# Binding the helix and strand face of a DUF386 protein

A tyrosine on a short strand marked one end of this site, which stretched across a neighbouring helix on a DUF386 domain-containing protein from Planctomycetota.

Target sequence: MIVDHIKNHAKYMHLPHRILRAIEYLASTDFTFVENGQYELDGKNLVSIVNRYKTKLPEQAVWESHRKYIDVQFMAGGSERVGHISLANAPAIKSPYSSEKDVIFYEPGTEYFEAPMGTFMIFYPDDIHAPSLALGTPPTPTEVVKVVVKVAV

Starting 85-residue minibinder: GGGGLSPEERRRIEAEMKILRRQLRKVFYAMMKVQSKIRDLEAKLAAGPSPAIKEEIARLEAELAALKAEDVPIFEKLMEARAML

Predicted structure:
């Protein structure tokens, strides 16, 4: 897993070119005027998903991983709480791998971090993640503009 | 790395990178706009067959392919310039 502010993107020049294309797209684009939807940047190899939503309550958390794609997620607006656990320490599988959806679901982990606006996150296949969660005490749903770039392995 | 450049050389590379980023941003917006148009036309096509709509989608898909081909060399030049810094 990589988590950093998008302004620091230049220090990641050692990453694969397709990931660098995703990061440059995220760093150079103002998503204020981009409609929700899927946008192919390089066919199925590089797909941008622009979404606007309210963050979820903890009981709605979905813990997942992917096998065919790396997730490059970006907080274009608003902030969220994100669960993470390495596959090496995986919780029990809740639903087995679906090749159609490229997803495995897990029982909840226990570790979380805060992703403020301007944060980008790289989730590899070994990164189990639970994104889109509400911040605060008590957790309070808020509006988010999130971009997920799916990068083919 | 990149610390061996003169201040003038560094400024020249940074200015080039700024131009390349501006070009790349324009291509990304154009690609997204074309795909939004395709999506809207596909929704109309789902309401009933239309050869004219299918032809317009084909034209827009060709435009998208051309934009992707424009994107690649701009990105590669940007990475080359960044590697010198």
């Amino acid at each position: 897993m990589i988590v950093d502010h998008i302004k620091n993107h230049a220090k990641y020049m050692h990453l694969p070119h397709r990931i660098l294309r995703a990061i440059e797209y995220l760093a150079s684009t103002d998503f204020t005027f981009v409609e929700n939807g899927q946008y192919e940047l390089d066919g199925k190899n590089l797909v941008s998903i622009v979404n606007r939503y309210k963050t979820k309550l903890p009981e709605q958390a979905v813990w997942e991983s992917h096998r065919k794609y790396i997730d490059v997620q970006f907080m274009a607006g608003g902030s969220e709480r994100v669960g993470h656990i390495s596959l090496a320490n995986a919780p029990a599988i809740k639903s087995p791998y679906s090749s159609e959806k490229d997803v495995i679901f897990y029982e909840p982990g226990t570790e979380y971090f805060e992703a403020p606006m301007g944060t980008f996150m790289i989730f590899y296949p070994d990164d189990i993640h639970a994104p889109s969660l509400a911040l605060g005490t008590p957790p309070t749903p808020t509006e988010v503009v999130k971009v997920v770039v799916k990068v083919a392995v | 790395g990149g610390g061996g450049l003169s201040p003038e050389e560094r400024r020249r590379i940074e200015a080039e990178m700024k131009i390349l980023r501006r070009q790349l941003r324009k291509v990304f917006y154009a690609m997204m706009k074309v795909q939004s148009k395709i999506r809207d036309l596909e929704a109309k096509l789902a309401a009933g067959p239309s050869p004219a709509i299918k032809e317009e989608i084909a034209r827009l898909e060709a435009e998208l392919a051309a934009l992707k081909a424009e994107d690649v060399p701009i990105f590669e030049k940007l990475m080359e310039a960044r590697a010198m810094l």

All structures were computed, and every effect on binding was a model's prediction, not a measurement. Each round mutated the best design so far, called the parent. Binder positions 21 to 40 lay on helix 1, and 71 to 82 on helix 2.

## Along the target's helix and strand

Round 1 combined R21→K, R25→Q and M31→W. The original residues had formed a salt bridge with target E24, leaned on S28 and packed against L41, respectively. Affinity was expected to stay about level, so the parent remained. The tryptophan reached target Y25 as well as L41 and the glutamine hydrogen-bonded to the S28 backbone, perhaps offsetting the lost salt bridge.

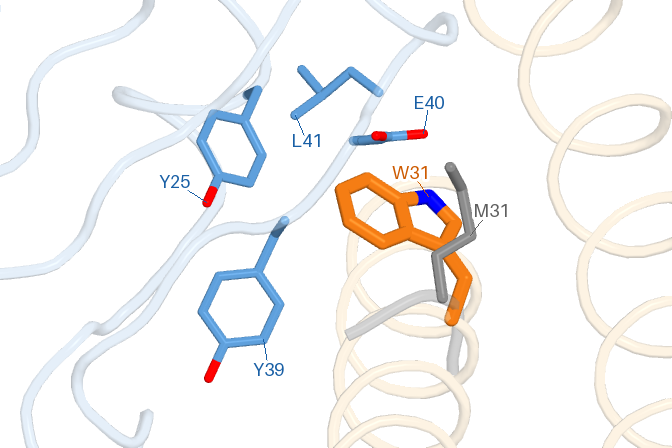
M31→W beside target Y25 and L41, with the old side chain gray, the new one orange and target residues blue. These views use one predicted model apiece and draw its polar contacts as dashes; a bond that most other predictions lack is treated as absent in the text.

In round 2, S36→V, R39→L and L78→I replaced a serine grazing target E35 and Y39, an arginine bonded to the Q38 backbone, and a leucine against E24. No real change was predicted, and none was kept. The isoleucine held its contact while the new leucine found no steady partner, suggesting the arginine's bond was dispensable here.

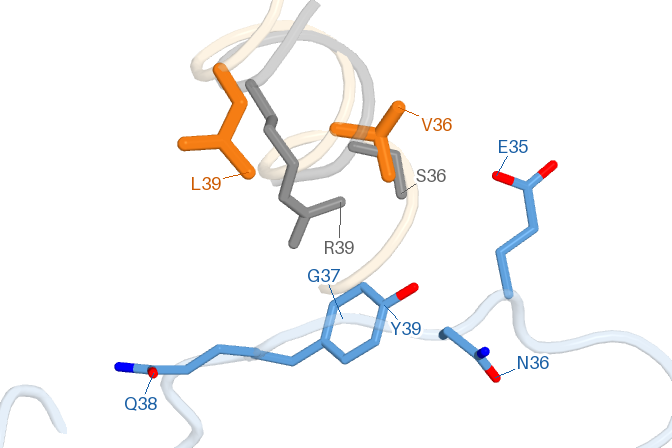
R39→L and S36→V near target E35, Q38 and Y39.

Round 3 tried F28→W, Q35→Y and F75→Y. The phenylalanines had rested on target Y25 and on L20 and R21, while the glutamine lay on Y39 and bonded to the E40 backbone. The set was expected to reduce affinity sharply and was dropped. The tryptophan added contact with target E24, but binder Y35 lost the backbone bond, and Y75 left L20 and bonded to the H17 backbone. Either loss may have mattered.

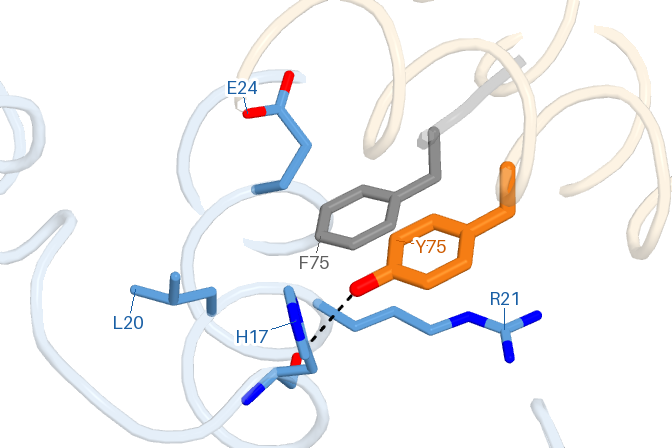
F75→Y among target H17, L20, R21 and E24.

Round 4 made Y29→W, M32→V and R82→K. The tyrosine had touched target T29 and the D30 backbone, the methionine Y25, V34 and Y39, and the arginine M13 and E24. Predicted affinity fell, leaving the parent in place. The lysine kept the E24 salt bridge and gained H9 and A10, but the tryptophan lost the D30 bond and the valine reached only Y39, probably underfilling that hydrophobic patch.

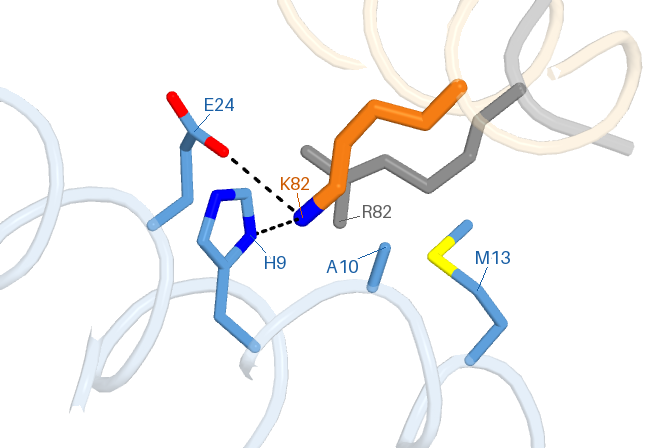
R82→K near target H9, A10, M13 and E24.

R21→E, Q35→R and R82→W, in round 5, changed both arginines paired with target E24 and the glutamine bonded to E40. A large drop in affinity was expected, and the variant was discarded. The model could not place it reliably. Replacing two positive charges near target E24 with an acid and a bulky ring was a plausible cause.

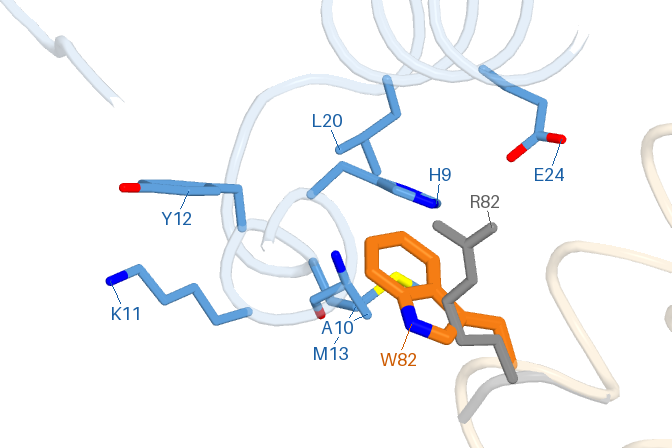
R82→W laid onto the parent's pose, near target M13, L20 and E24.

Round 6 introduced D71→W, M79→L and R82→H, where the parent had a salt bridge to target R21, packing on M13 and L20, and the M13 and E24 contacts. These were expected to leave affinity much as it was and were not retained. Both salt bridges vanished and the leucine moved to H17, but the tryptophan covered target R21, L41 and L46 and bonded to the L41 backbone, possibly compensating.

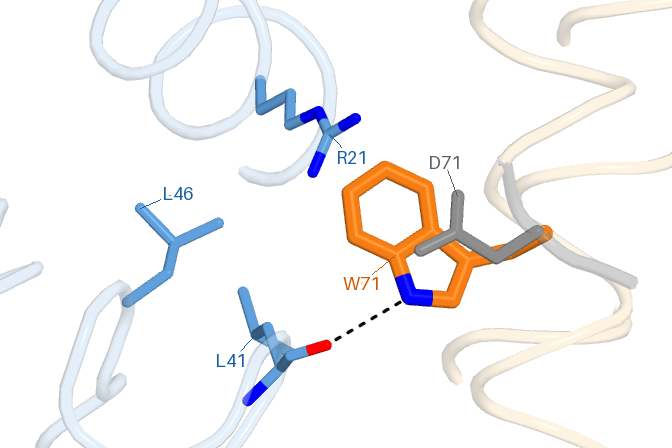
D71→W with target R21, L41 and L46.

## Around target Y25, Y39 and the E40 backbone

Round 7 brought F28→Y, M32→L and V72→L. These residues had touched target Y25, filled the Y25, V34 and Y39 patch, and just brushed R21. The trio was expected to enhance affinity and became the parent. The tyrosine added target S28, binder L32 kept the whole patch, L72 settled against target R21, and binder R25 bonded to the S28 backbone. Modestly fuller packing probably helped, though no single mutation could be credited.

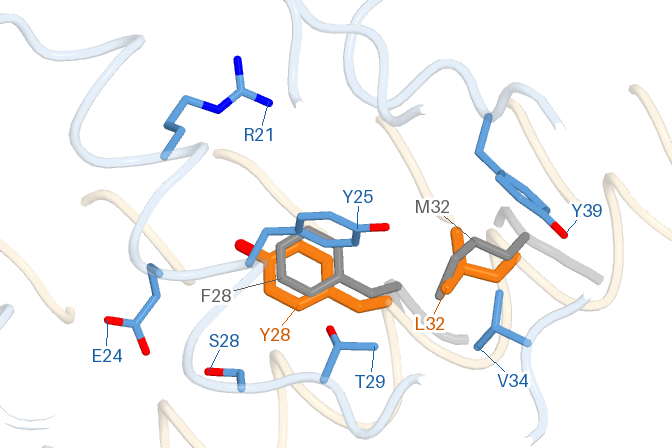
M32→L and F28→Y against target Y25, S28, V34 and Y39.

Round 8 tested R21→V, L32→M and Q35→L, at the salt bridge to target E24, the hydrophobic patch and the E40 backbone bond. With expected affinity essentially unchanged, the parent stayed. The valine only grazed the target, the methionine covered the same patch, and the leucine lay on Y39 and E40 without a hydrogen bond. Neither polar contact seemed essential.

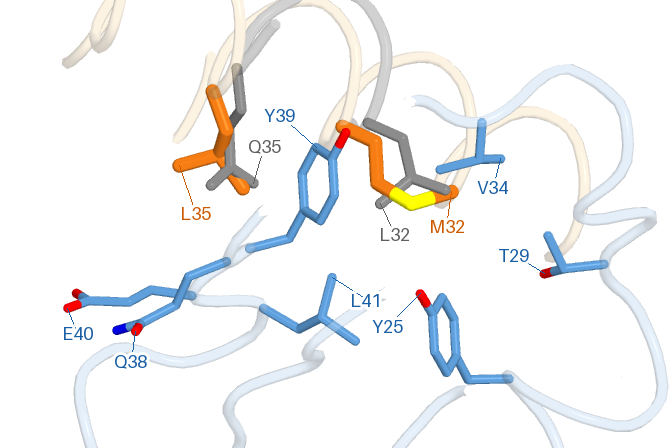
L32→M and Q35→L near target Y25, V34, Y39 and E40.

In round 9, L24→R and L78→H altered leucines that grazed and packed against target E24, respectively, while Q35→Y altered the glutamine on Y39 and E40. This was expected to reduce affinity greatly and was rejected. No dependable pose emerged, so contacts offered no explanation, although round 3 had also fared badly with tyrosine at binder position 35.

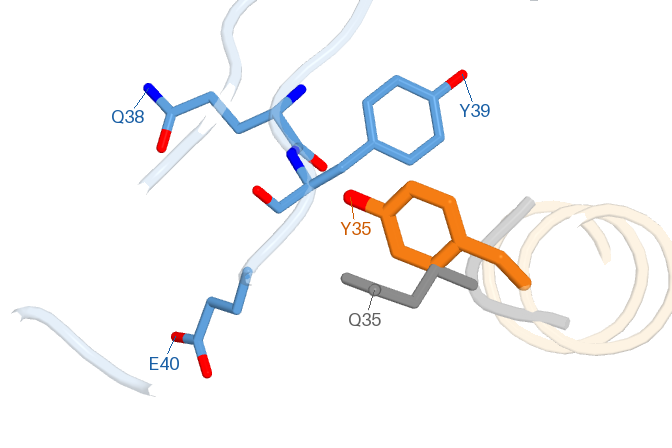
Q35→Y laid onto the parent's pose, beside target Q38, Y39 and E40.

Round 10 applied L24→V, Q35→S and R39→H to the leucine skimming target E24, the same glutamine, and the arginine on Q38 and Y39. The prediction was for reduced affinity, and the mutations were set aside. The valine barely met target S28, the serine kept the E40 bond, and the histidine made no lasting contact. Thinner coverage of the strand may have contributed, though losing the arginine had been tolerated in round 2.

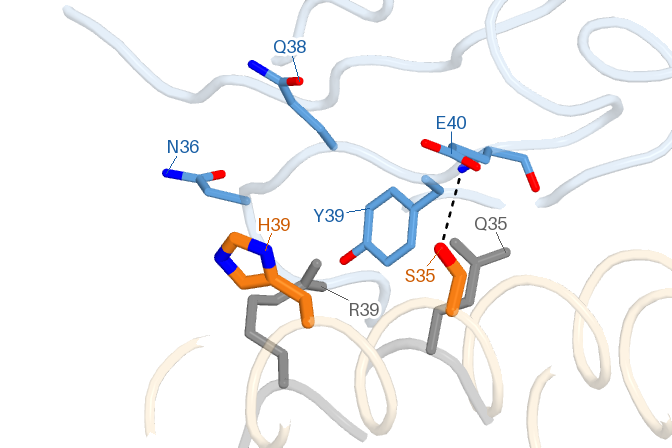
Q35→S and R39→H along target Q38, Y39 and E40.

## The charged residues and the surrounding rim

Round 11 comprised R21→K, D71→E and E80→A. The first two residues had formed salt bridges with target E24 and R21, and the third had no steady contact. Together they were expected to enhance affinity, giving a new parent. The lysine hardly touched E24, the glutamate kept its bridge, and the alanine stayed off the interface. These contacts did not explain the gain, though glutamate's longer reach or alanine's preference for helices may have helped.

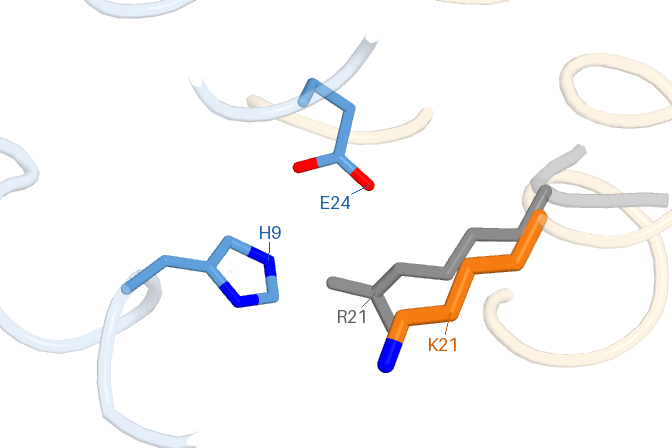
R21→K near target H9 and E24.

Round 12 made K26→P, Q35→S and E76→D. The lysine had no stable partner, the glutamine held target Y39 and E40, and the glutamate bonded to and lay against H17. Expected affinity barely moved, and the parent was kept. The proline stayed clear of the target and both shorter side chains preserved their hydrogen bonds, suggesting that serine was not the sole problem in round 10.

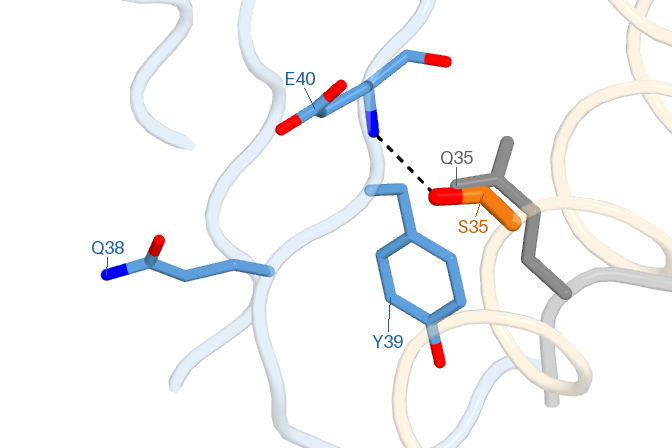
Q35→S beside target Y39 and E40.

L32→Y, S36→F and M79→F followed in round 13, at the Y25, V34 and Y39 patch, a glancing contact with target E35 and Y39, and the M13 and L20 surface. The rings were expected to have little effect on affinity and were not adopted. The tyrosine traded target Y25 for a bond to the E35 backbone, binder F36 lay on E35, and F79 added H17. Losses elsewhere, including the Q38 backbone bond, may have cancelled these gains.

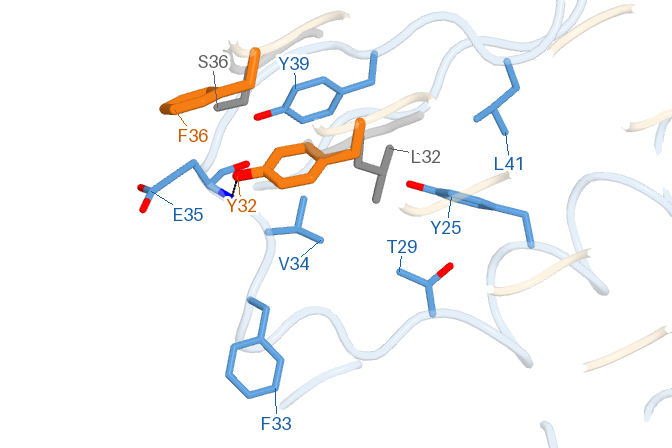
L32→Y and S36→F near target Y25, V34, E35 and Y39.

## Target H17 to E24 and the flanking contacts

Round 14 combined R39→F, F75→N and M79→I. The arginine had bonded to target Q38 and Y39, the phenylalanine had spanned H17, L20, R21 and E24, and the methionine had covered M13 and L20. Predicted affinity dropped steeply, so the parent stood. No trustworthy pose was found, perhaps because a small polar asparagine could not replace the ring's broad packing.

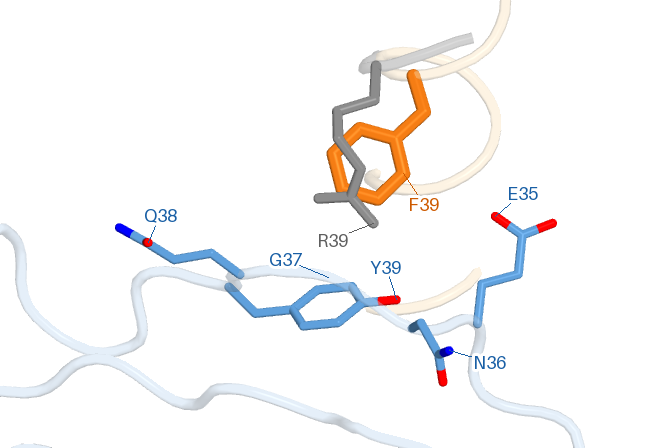
R39→F laid onto the parent's pose, near target Q38 and Y39.

In round 15, Y28→W, F75→T and R82→Q replaced the tyrosine on target Y25 and S28, that same phenylalanine, and the arginine touching A10, M13 and E24. They were expected to reduce affinity substantially and were abandoned. The tryptophan traded S28 for E24, the threonine retained only target R21, and the glutamine only M13. Helix 2 had probably lost too much of its grip.

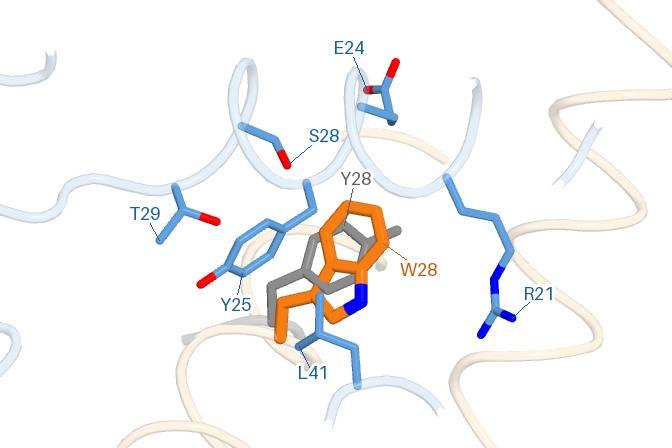
Y28→W near target E24, Y25 and S28.

Round 16 tried R25→S, E71→Y and R82→Q, at the contact with target S28 and the salt bridges to R21 and E24. Affinity was expected to fall markedly, and nothing was carried forward. The binder shifted, and none of the new residues touched the target steadily. Unlike in round 6, no new packing at these positions seemed to make up for the lost bridges.

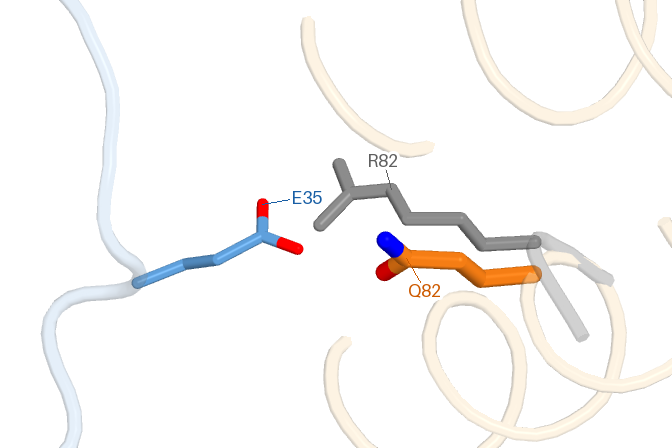
R82→Q with the parent laid onto the new pose, showing target E35.

## What the site favored

The best design came from round 11 and carried R21→K, F28→Y, M32→L, D71→E, V72→L and E80→A. It had a confidently modelled interface and much higher expected affinity than the start.

Final sequence: GGGGLSPEERRRIEAEMKILKRQLRKVYYAMLKVQSKIRDLEAKLAAGPSPAIKEEIARLEAELAALKAEELPIFEKLMAARAML

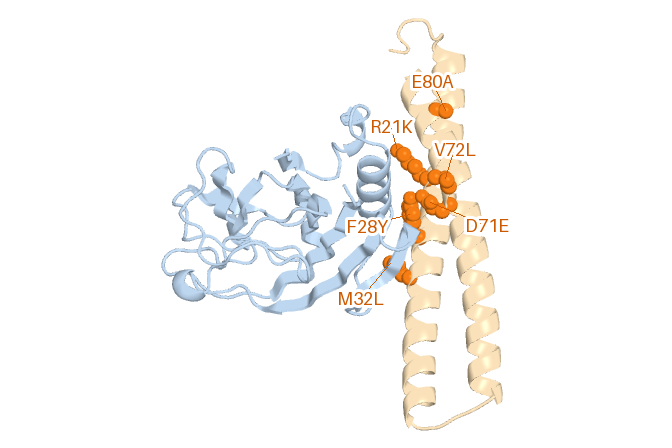
The final complex, with the target pale blue, the binder pale orange and side chains differing from the start as orange spheres.

Because mutations came in groups, single-position preferences remained inferences. On helix 1, the predictions favored tyrosine at 28 against target Y25 and S28, and leucine or methionine at 32 across Y25, V34 and Y39. Position 35, by the target's strand, accepted glutamine, serine or leucine, and binder M31 and R39 covered target L41 and the Q38 to Y39 stretch.

On helix 2, they favored phenylalanine at 75 over target H17, L20, R21 and E24, with a hydrophobic neighbour at 79. An acid at 71 and leucine at 72 suited target R21, while arginine at 82 paired with E24.

The predictions argued against replacing binder F75, and against tryptophan at 28, valine at 32, tyrosine or arginine at 35, and glutamine or tryptophan at 82, each seen only in designs expected to bind more weakly.